# Covering the sheet and loops of TfoX with a helical minibinder

This site on the bacterial competence protein TfoX offers a binder an awkward mix of chemistry. Methionine, leucine and tyrosine side chains lie on a sheet, with charged residues close by and loops rich in glycine and proline on either side. A binder has to cover the greasy patches while finding partners for the polar groups among them.

Target sequence: MPSSESVLEYLKDQLSEVPDVRFRPMMGEYLLYVRGKLIGGLYDDMLLLKPTAGARSLLPDAPMEKPYGSSSGEGGRGGPEMLFVEDTDDRELLASVVLATADALPEPGKKPRNRKNIPQSNDLENPS

Starting minibinder, 77 residues: NRKKEELLRLMREMIEKYPEYREYIERFRREMLEMLEDAEEFDEYMEDFFFDDMMEEFEIYLGKMEKEIAKRRKKKQ

In silico complex, binder last:
């Protein structure tokens, strides 16, 4: 089932004070970007985040879920297990969780370990 | 971009094997490419992260597609 607009709008409101939050529609669900990083999304009305140590520390009891995966143990498709944020009513906790998740992920546009000689290079041309 | 080409190849292979998935896979591809166009300031390195993310998303949605198609096959038999 696609994610409902009412759940999306609630989440947008709950995250309204977190800077640089974007929900982008895709396949009837929504991808969640924070500071340019894809940290998870809204899948079948569930807010699922990429698992990181910081987010798990803030939500130690949160279950792990596969989007569209079955708990039947079939090992079906559906992607990796993600952290299910069940309680989205605590605005400050929610903000802390999404920010901790973004902090643990690589920055978009960063070079891996700056292996190039000098920080400036002509590799900043727009990708096509 | 090698990751882009790999994902696009996987999409074509899945359509060839499962023609009934074509509509769903083409929708995913279209929406993914629209996202890439919207972020046209990505350098080559940022595209790698984008396509790593999109590979995981494709596996997620492929699972959804397989379940939906299996349900339709049972109803139409």
């Amino acid at each position: 089932m696609p994610s409902s607009e009412s759940v999306l709008e609630y989440l947008k409101d709950q995250l309204s004070e977190v800077p640089d939050v974007r929900f982008r529609p895709m396949m009837g669900e929504y991808l969640l970007y924070v500071r340019g990083k894809l940290i998870g999304g809204l899948y079948d009305d569930m807010l699922l985040l990429k698992p990181t140590a910081g987010a798990r520390s803030l939500l130690p009891d949160a279950p792990m879920e596969k989007p569209y995966g079955s708990s039947s143990g079939e090992g079906g498709r559906g992607g990796p297990e993600m952290l299910f944020v069940e309680d989205t009513d605590d605005r400050e906790l929610l903000a802390s969780v999404v920010l901790a998740t973004a902090d643990a992920l690589p920055e978009p546009g960063k070079k891996p370990r700056n292996r190039k000689n000098i920080p400036q290079s002509n590799d900043l041309e727009n990708p096509s | 971009n090698r990751k882009k080409e790999e994902l696009l190849r996987l999409m074509r292979e899945m359509i060839e094997k499962y023609p009934e998935y074509r509509e769903y896979i083409e929708r995913f591809r279209r929406e993914m490419l629209e996202m890439l166009e919207d972020a046209e300031e990505f350098d080559e390195y940022m595209e790698d992260f984008f396509f790593d993310d999109m590979m995981e998303e494709f596996e997620i949605y492929l699972g959804k597609m397989e379940k939906e198609i299996a349900k339709r096959r049972k109803k139409k038999q």

All structures and outcomes here come from a structural model, so they are plausible predictions that no experiment has checked.

The starting binder engages through helices 2 and 3. Helix 2 lies against the target's R24, M26 and M27. Helix 3 runs from the target's P106–P112 loop, across L31, L38 and Y43 on the sheet, to the loop around Y68. Each step is compared with the reference, the best design up to that point, and its changes are carried forward only if it ranks higher.

## Around the target's M26 and M27

Step 1, Y24F + L62D, ranks far lower than the starting design. The binder's Y24 only grazes target M27, and its L62 only grazes target R77. The variant has no reliable placement, so the old contacts are the only evidence, and they are too slight to explain the result. A charged aspartate in place of leucine may unsettle the binder's own helices, but the two changes cannot be separated.

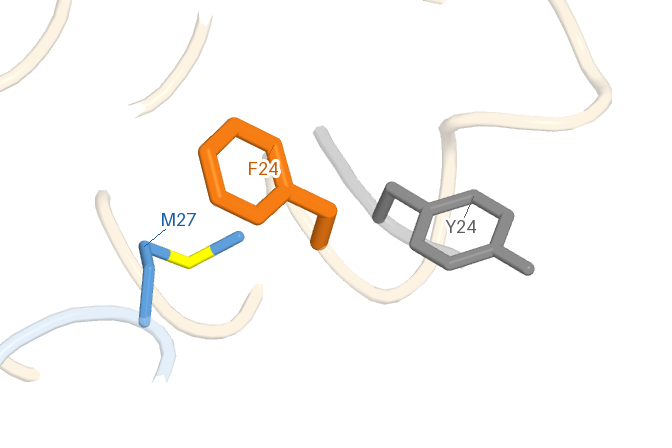
Y24F beside target M27, with the variant laid onto the earlier pose; in the close-ups the old side chain is gray, the new one orange and target residues blue. Each close-up shows one of several predicted models, with close polar atoms joined by dashes; the text goes by what most predictions agree on, which may be fewer bonds.

Step 2, F28P + M46E, is strongly disfavored by the calculation. In the reference, binder F28 rests against target M26 and M27, and binder M46 against target P108. With the changes, the model finds no dependable pose. Both are plausible causes: proline interrupts the backbone hydrogen bonding of a helix, and glutamate brings a charge to a nonpolar contact.

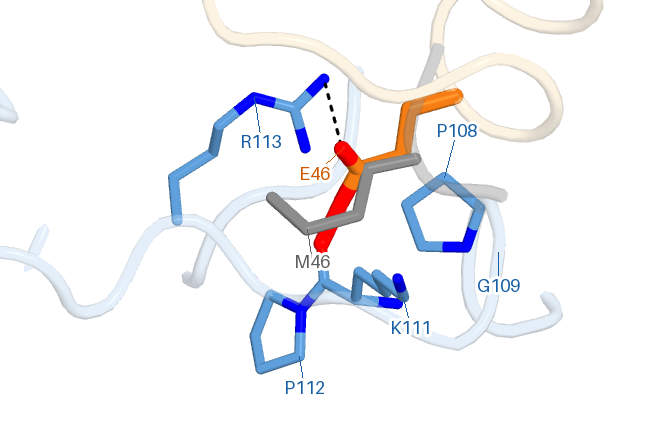
M46E with target P108, G109 and K111–R113.

Step 3, F28L + M35F, also ranks far lower. Binder M35 normally lies among target R24, M26, L31 and Y33, where its flexible chain can follow an uneven surface. Phenylalanine there is bulkier and stiffer, while leucine at binder position 28 offers the target methionines less surface. The pose becomes uncertain although both positions stay hydrophobic, which suggests that shape matters at one or both.

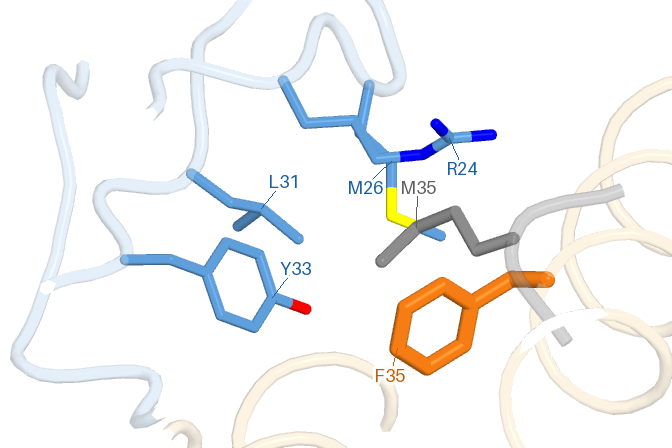
M35F among target R24, M26, L31 and Y33, with the variant laid onto the earlier pose.

In step 4, F28M alone sends the design far down the ranking. The binder can no longer be placed with confidence, and this time the loss belongs to a single position. Methionine is nonpolar and similar in size to phenylalanine, but it lacks the flat, rigid ring. That ring probably gives target M26 and M27 a face to lie against, a common arrangement between sulfur-containing and aromatic side chains.

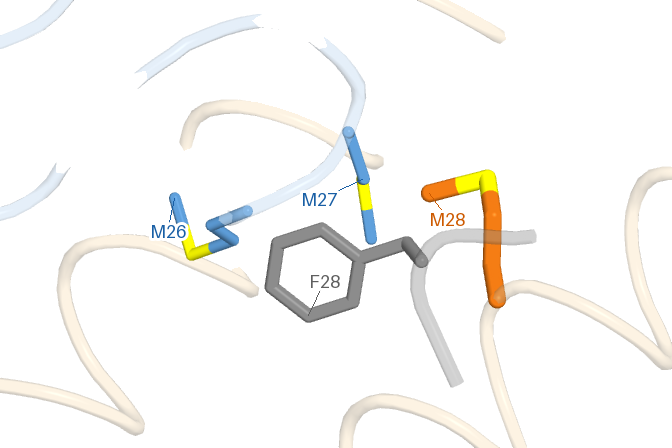
F28M next to target M26 and M27.

The calculation strongly disfavors step 5, E31D + E47Y. Binder E31 touches target M26 and M27 and hydrogen bonds to the M27 backbone, whereas binder E47 has no lasting contact with the target. No trustworthy pose emerges for the variant. Aspartate keeps the charge but is one carbon shorter, so reduced reach is a possible cause, though the new tyrosine could also be responsible.

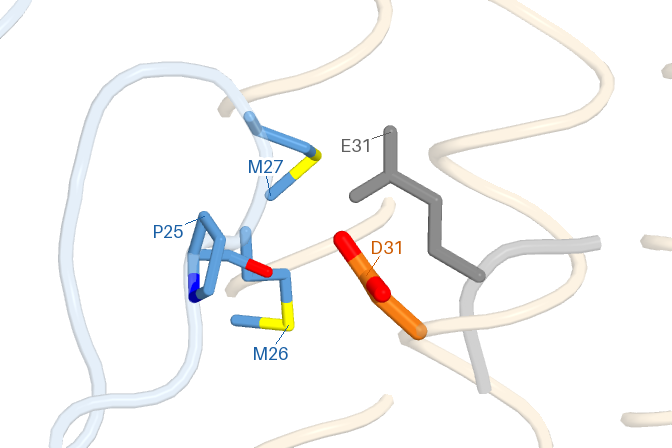
E31D beside target P25, M26 and M27.

## The charged margins

Step 6, E44D, ranks about level with the reference. Neither acid at this binder position holds a contact with the target, so shortening the side chain probably has little to disturb. Elsewhere, binder M35 loses its contact with target M26 at no evident cost.

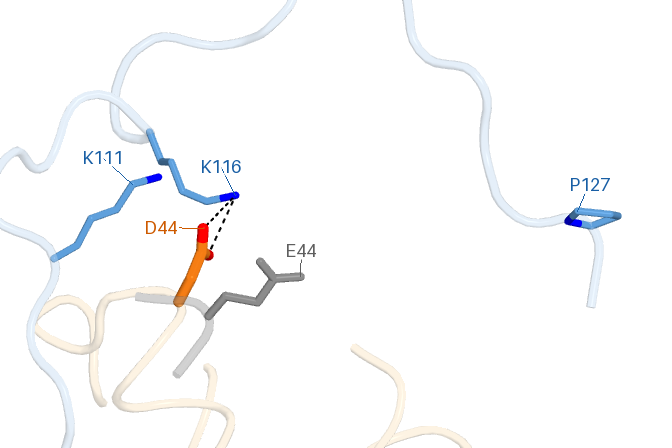
E44D with target K111, K116 and P127.

Step 7, D43T + E59D, leaves the ranking essentially unchanged. Binder D43 brushes target G109, and threonine gives up that marginal contact. Binder E59 forms a salt bridge with target R77; the shorter D59 instead hydrogen bonds to the backbone of target G78 and G79. The new bonds may make up for the lost bridge, as a glycine-rich loop leaves its backbone easy to reach.

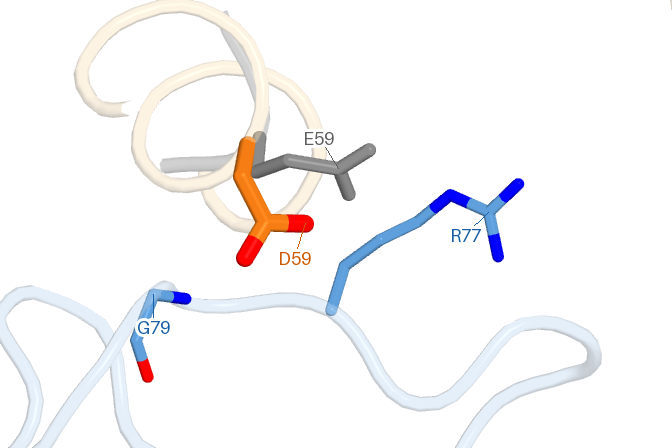
E59D near target R77 and G79.

With R27I + D38G, step 8 ranks far lower. In the reference, binder R27 lies along target M27, and binder D38 pairs with the charge of target R24. Glycine cannot form that salt bridge, and isoleucine lacks arginine's reach. Both are also less comfortable in a helix than a long, unbranched side chain. The variant's position is unresolved, and either change could account for that.

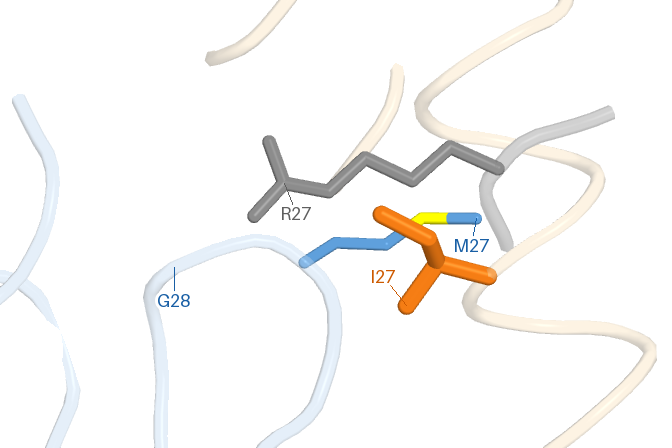
R27I beside target M27 and G28.

## The proline-rich loop and the sheet face

Step 9, F49L, ranks higher and becomes the reference. Leucine keeps the contact that the binder's phenylalanine made with target P106, so the contacts alone do not explain the gain. A smaller side chain that sits well in a helix may simply fit better against the proline ring.

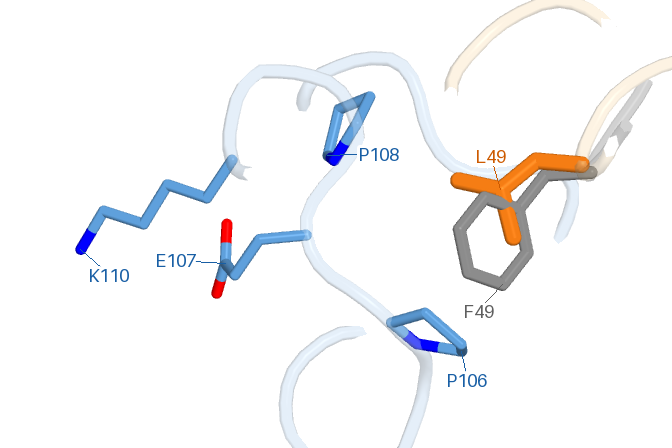
F49L against target P106, E107, P108 and K110.

Step 10, N1S + E57Q, is favored by the calculation, and both changes join F49L in the reference. Binder residue 1 stays clear of the target in either form. Binder Q57, like the glutamate before it, touches target L31 and L38 and hydrogen bonds to target Y43. An amide can keep that bond without the cost of burying a charge beside leucines, which makes E57Q the likelier contributor, though it is not tested alone. Elsewhere, binder Y18 gains contact with target G75 and binder Y61 with target M26, while binder E66 loses contact with target R77.

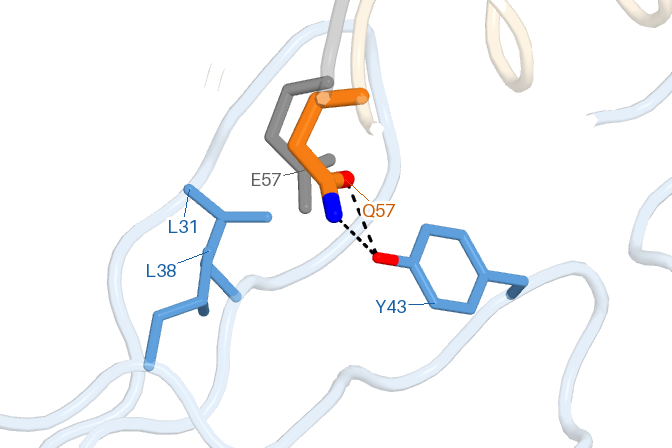
E57Q with target L31, L38 and Y43.

Step 11, E41Y, is neither favored nor disfavored. This binder loop position makes no persistent contact as glutamate or as tyrosine, so the added ring appears to go unused. The contact between binder Y18 and target G75 disappears without a penalty, suggesting that it contributes little.

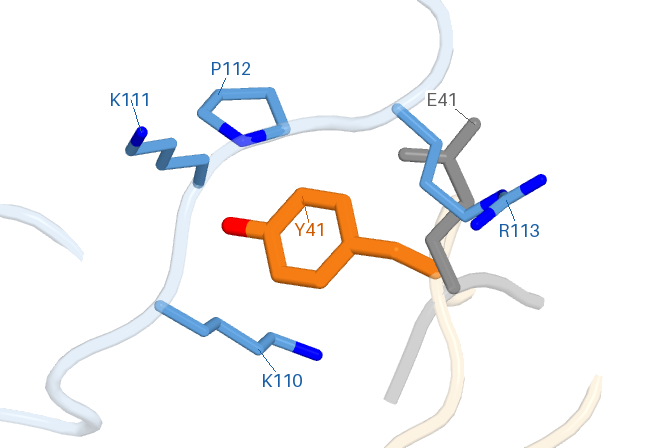
E41Y with the target's K110–R113 stretch.

Step 12, Q57N + G63Q, falls far below the reference. Binder N57 loses the contacts with target L31 and L38 and the hydrogen bond to Y43, and only skims target Y68. Binder G63 had sat lightly against target Y68 and S71, while Q63 makes no stable contact. The binder shifts, and its Y18, Y61 and K67 lose contact with target G75, M26 and Y68, respectively. Asparagine may be too short to reach the sheet, or a side chain at binder position 63 may crowd the target loop.

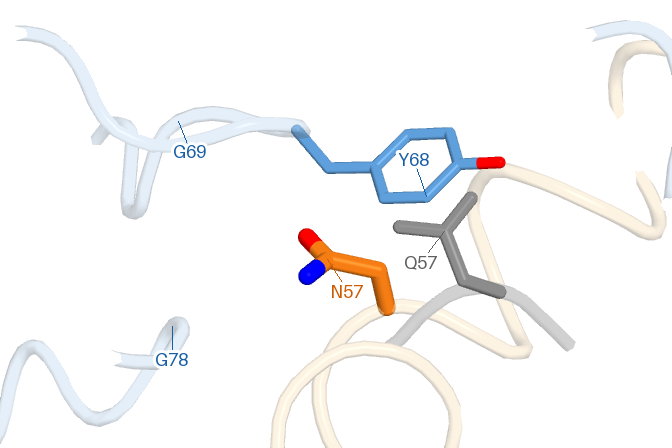
Q57N with target Y68, G69 and G78, with the old binder laid onto the new pose.

## Helix 2 and the glycine-rich loop

Step 13, E31D + E66L, is heavily disfavored. Binder D31 retains both the contact with target M26 and the hydrogen bond to the M27 backbone. Binder E66 had touched target G73 and bonded to its backbone, and leucine does neither. The pose moves: binder D38 loses its salt bridge with target R24, binder Y18 leaves target G75, and binder L49 trades target P106 for P108. The shorter aspartate may pull the binder out of place to keep its bond, or the lost hold on G73 may let it slide.

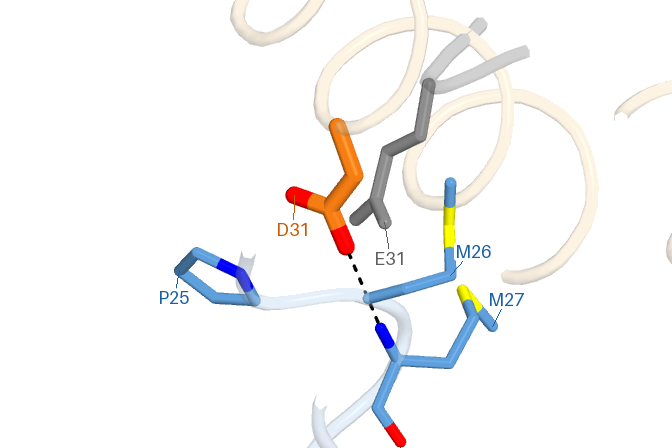
E31D next to target P25, M26 and M27.

Step 14, R27F + E66L, likewise ranks far lower. The model cannot settle on a placement. Phenylalanine replaces the flexible, charged binder side chain that lay along target M27, and leucine again cannot hydrogen bond to target G73. E66L is common to this step and the previous one, which makes it suspect, but each time it comes with a change at a contact on helix 2.

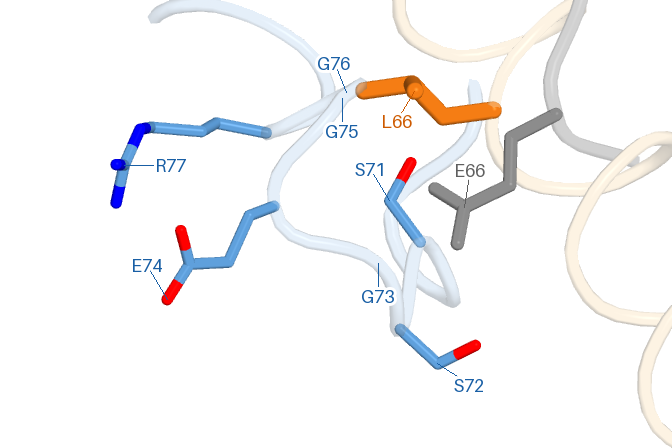
E66L beside the target's S71–R77 loop, with the variant laid onto the earlier pose.

Step 15, F28Y + E41R, drops far down the ranking. Binder Y28 still lies against target M26 and M27, and binder R41 stays off the target. Binder E56 gains a salt bridge with target K50, and binder Y18 loses target G75. These contacts do not account for so large a drop. Since binder position 41 tolerates tyrosine and position 28 is sensitive, the added hydroxyl on Y28 is a reasonable suspect. However, arginine near the target's lysine-rich loop could also be costly.

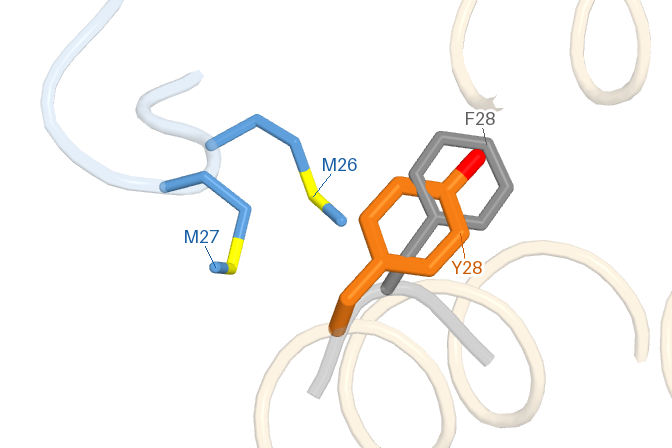
F28Y against target M26 and M27.

## Along helix 3 and the binder's loops

Step 16, M46F, ranks about the same as the reference. Binder M46 sits against target P108, whereas the phenylalanine only brushes it. Binder L49 picks up contact with P108 and binder E56 forms a salt bridge with target K50, while the contact between binder Y18 and target G75 lapses. The neighboring leucine may be compensating for the poorer fit of the ring.

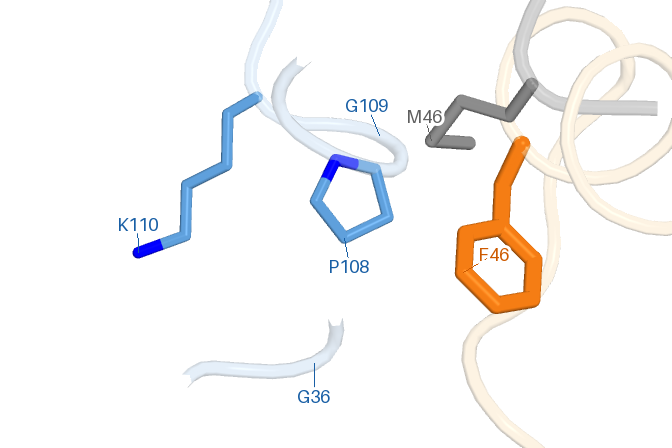
M46F with target G36, P108, G109 and K110.

The calculation strongly disfavors step 17, R27Y + I60Q. Binder I60 nestles among target Y43, P67 and Y68, a set of rings well suited to a branched hydrocarbon, and glutamine would put a polar group among them. Tyrosine also replaces binder R27 beside target M27. The variant has no well-defined pose, and the effect cannot be assigned to either change.

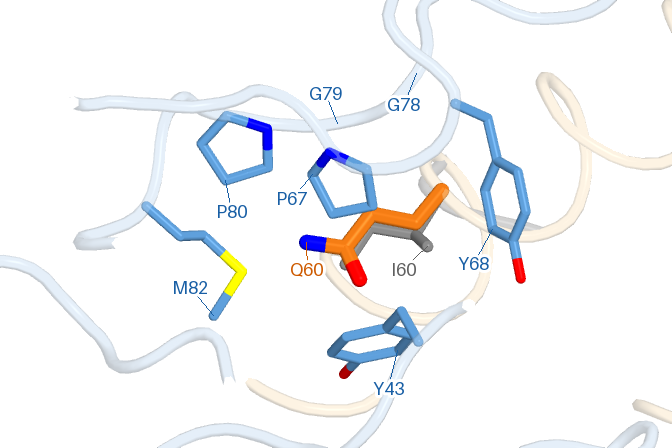
I60Q among target Y43, P67, Y68, P80 and M82, with the variant laid onto the earlier pose.

Step 18, E41G + Y61F, ranks higher, and the pair is carried into the reference. Binder position 41 remains away from the target. Binder Y61 had hydrogen bonded to the backbone of target M26; F61 gives up that bond, stays against target M26, M27 and E29, and adds contact with target Y43. Without its hydroxyl, the ring may settle more closely onto the sheet. Glycine could also ease the binder's loop, so the credit cannot go to Y61F alone.

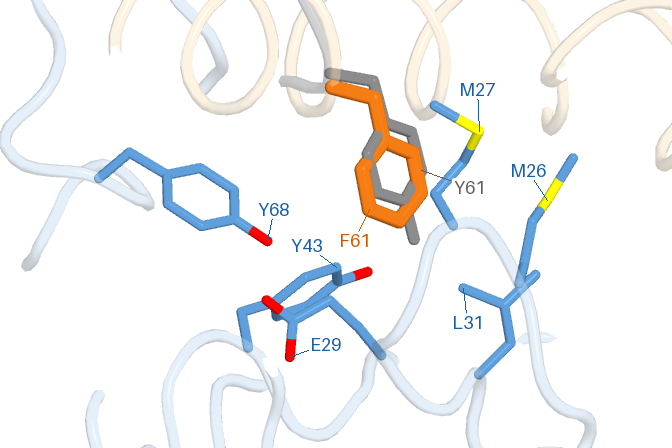
Y61F among target M26, M27, E29, L31, Y43 and Y68.

Step 19, Y18R + D43T, makes no real difference to the ranking. Binder Y18 has no consistent contact in this reference, and arginine only just reaches target E74 and G75, with no salt bridge. Binder position 43 is clear of the target before and after. Both loop positions appear peripheral.

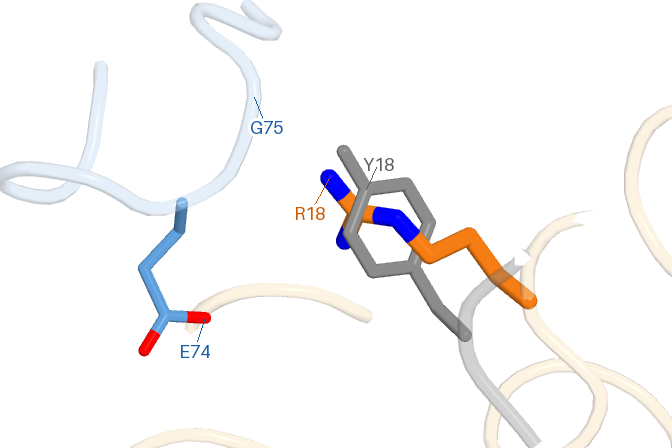
Y18R near target E74 and G75.

## What the TfoX surface asks of a binder

The best design is the one from step 18, carrying N1S + E41G + F49L + E57Q + Y61F. It ranks far higher than the start, and its interface is predicted with confidence.

Final sequence: SRKKEELLRLMREMIEKYPEYREYIERFRREMLEMLEDAEGFDEYMEDLFFDDMMEQFEIFLGKMEKEIAKRRKKKQ

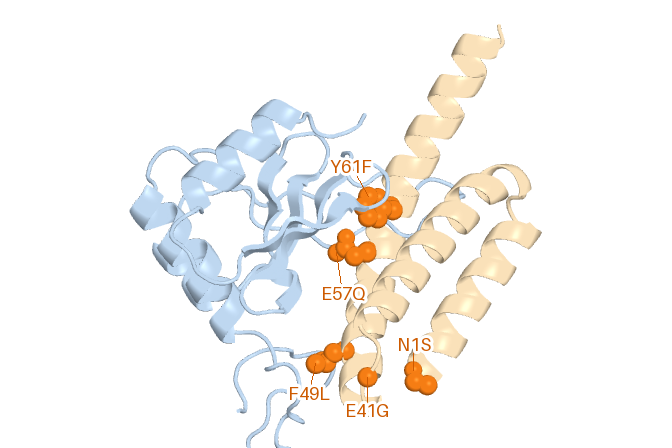
The final complex, with the target in pale blue, the binder in pale orange and side chains that differ from the start as orange spheres.

The predictions favor a nonpolar cover for target M26 and M27, supplied by binder F28, M35, M54 and F61. Phenylalanine at position 28 has the most direct support: methionine alone is strongly disfavored, and so are the pairs containing proline, leucine or tyrosine. On the sheet, the favored design uses binder Q57, long and neutral, to reach target L31 and L38 and bond to Y43, with binder I60 among the target's Y43, P67, Y68 and P80. At the proline-rich loop, leucine is preferred to phenylalanine at binder position 49, beside the contacts made by Y45 and M46.

Polar contacts surround this core. Binder E31 bonds to the target's M27 backbone, and binder D38 pairs with target R24. Binder D53 and E56 pair with target K50, and binder K64 with target E29. The bridge from binder E59 to target R77 appears replaceable, and binder positions 18, 41, 43 and 44 tolerate at least some substitution.

The predictions argue against replacing binder F28. On evidence from paired changes only, they also discourage shortening binder residues 31 or 57, making 60 polar, enlarging 35 or 63, and replacing R27, D38, L62 or E66. Overall, they favor modest adjustments of size and polarity on helix 3, with the contacts of helix 2 left intact.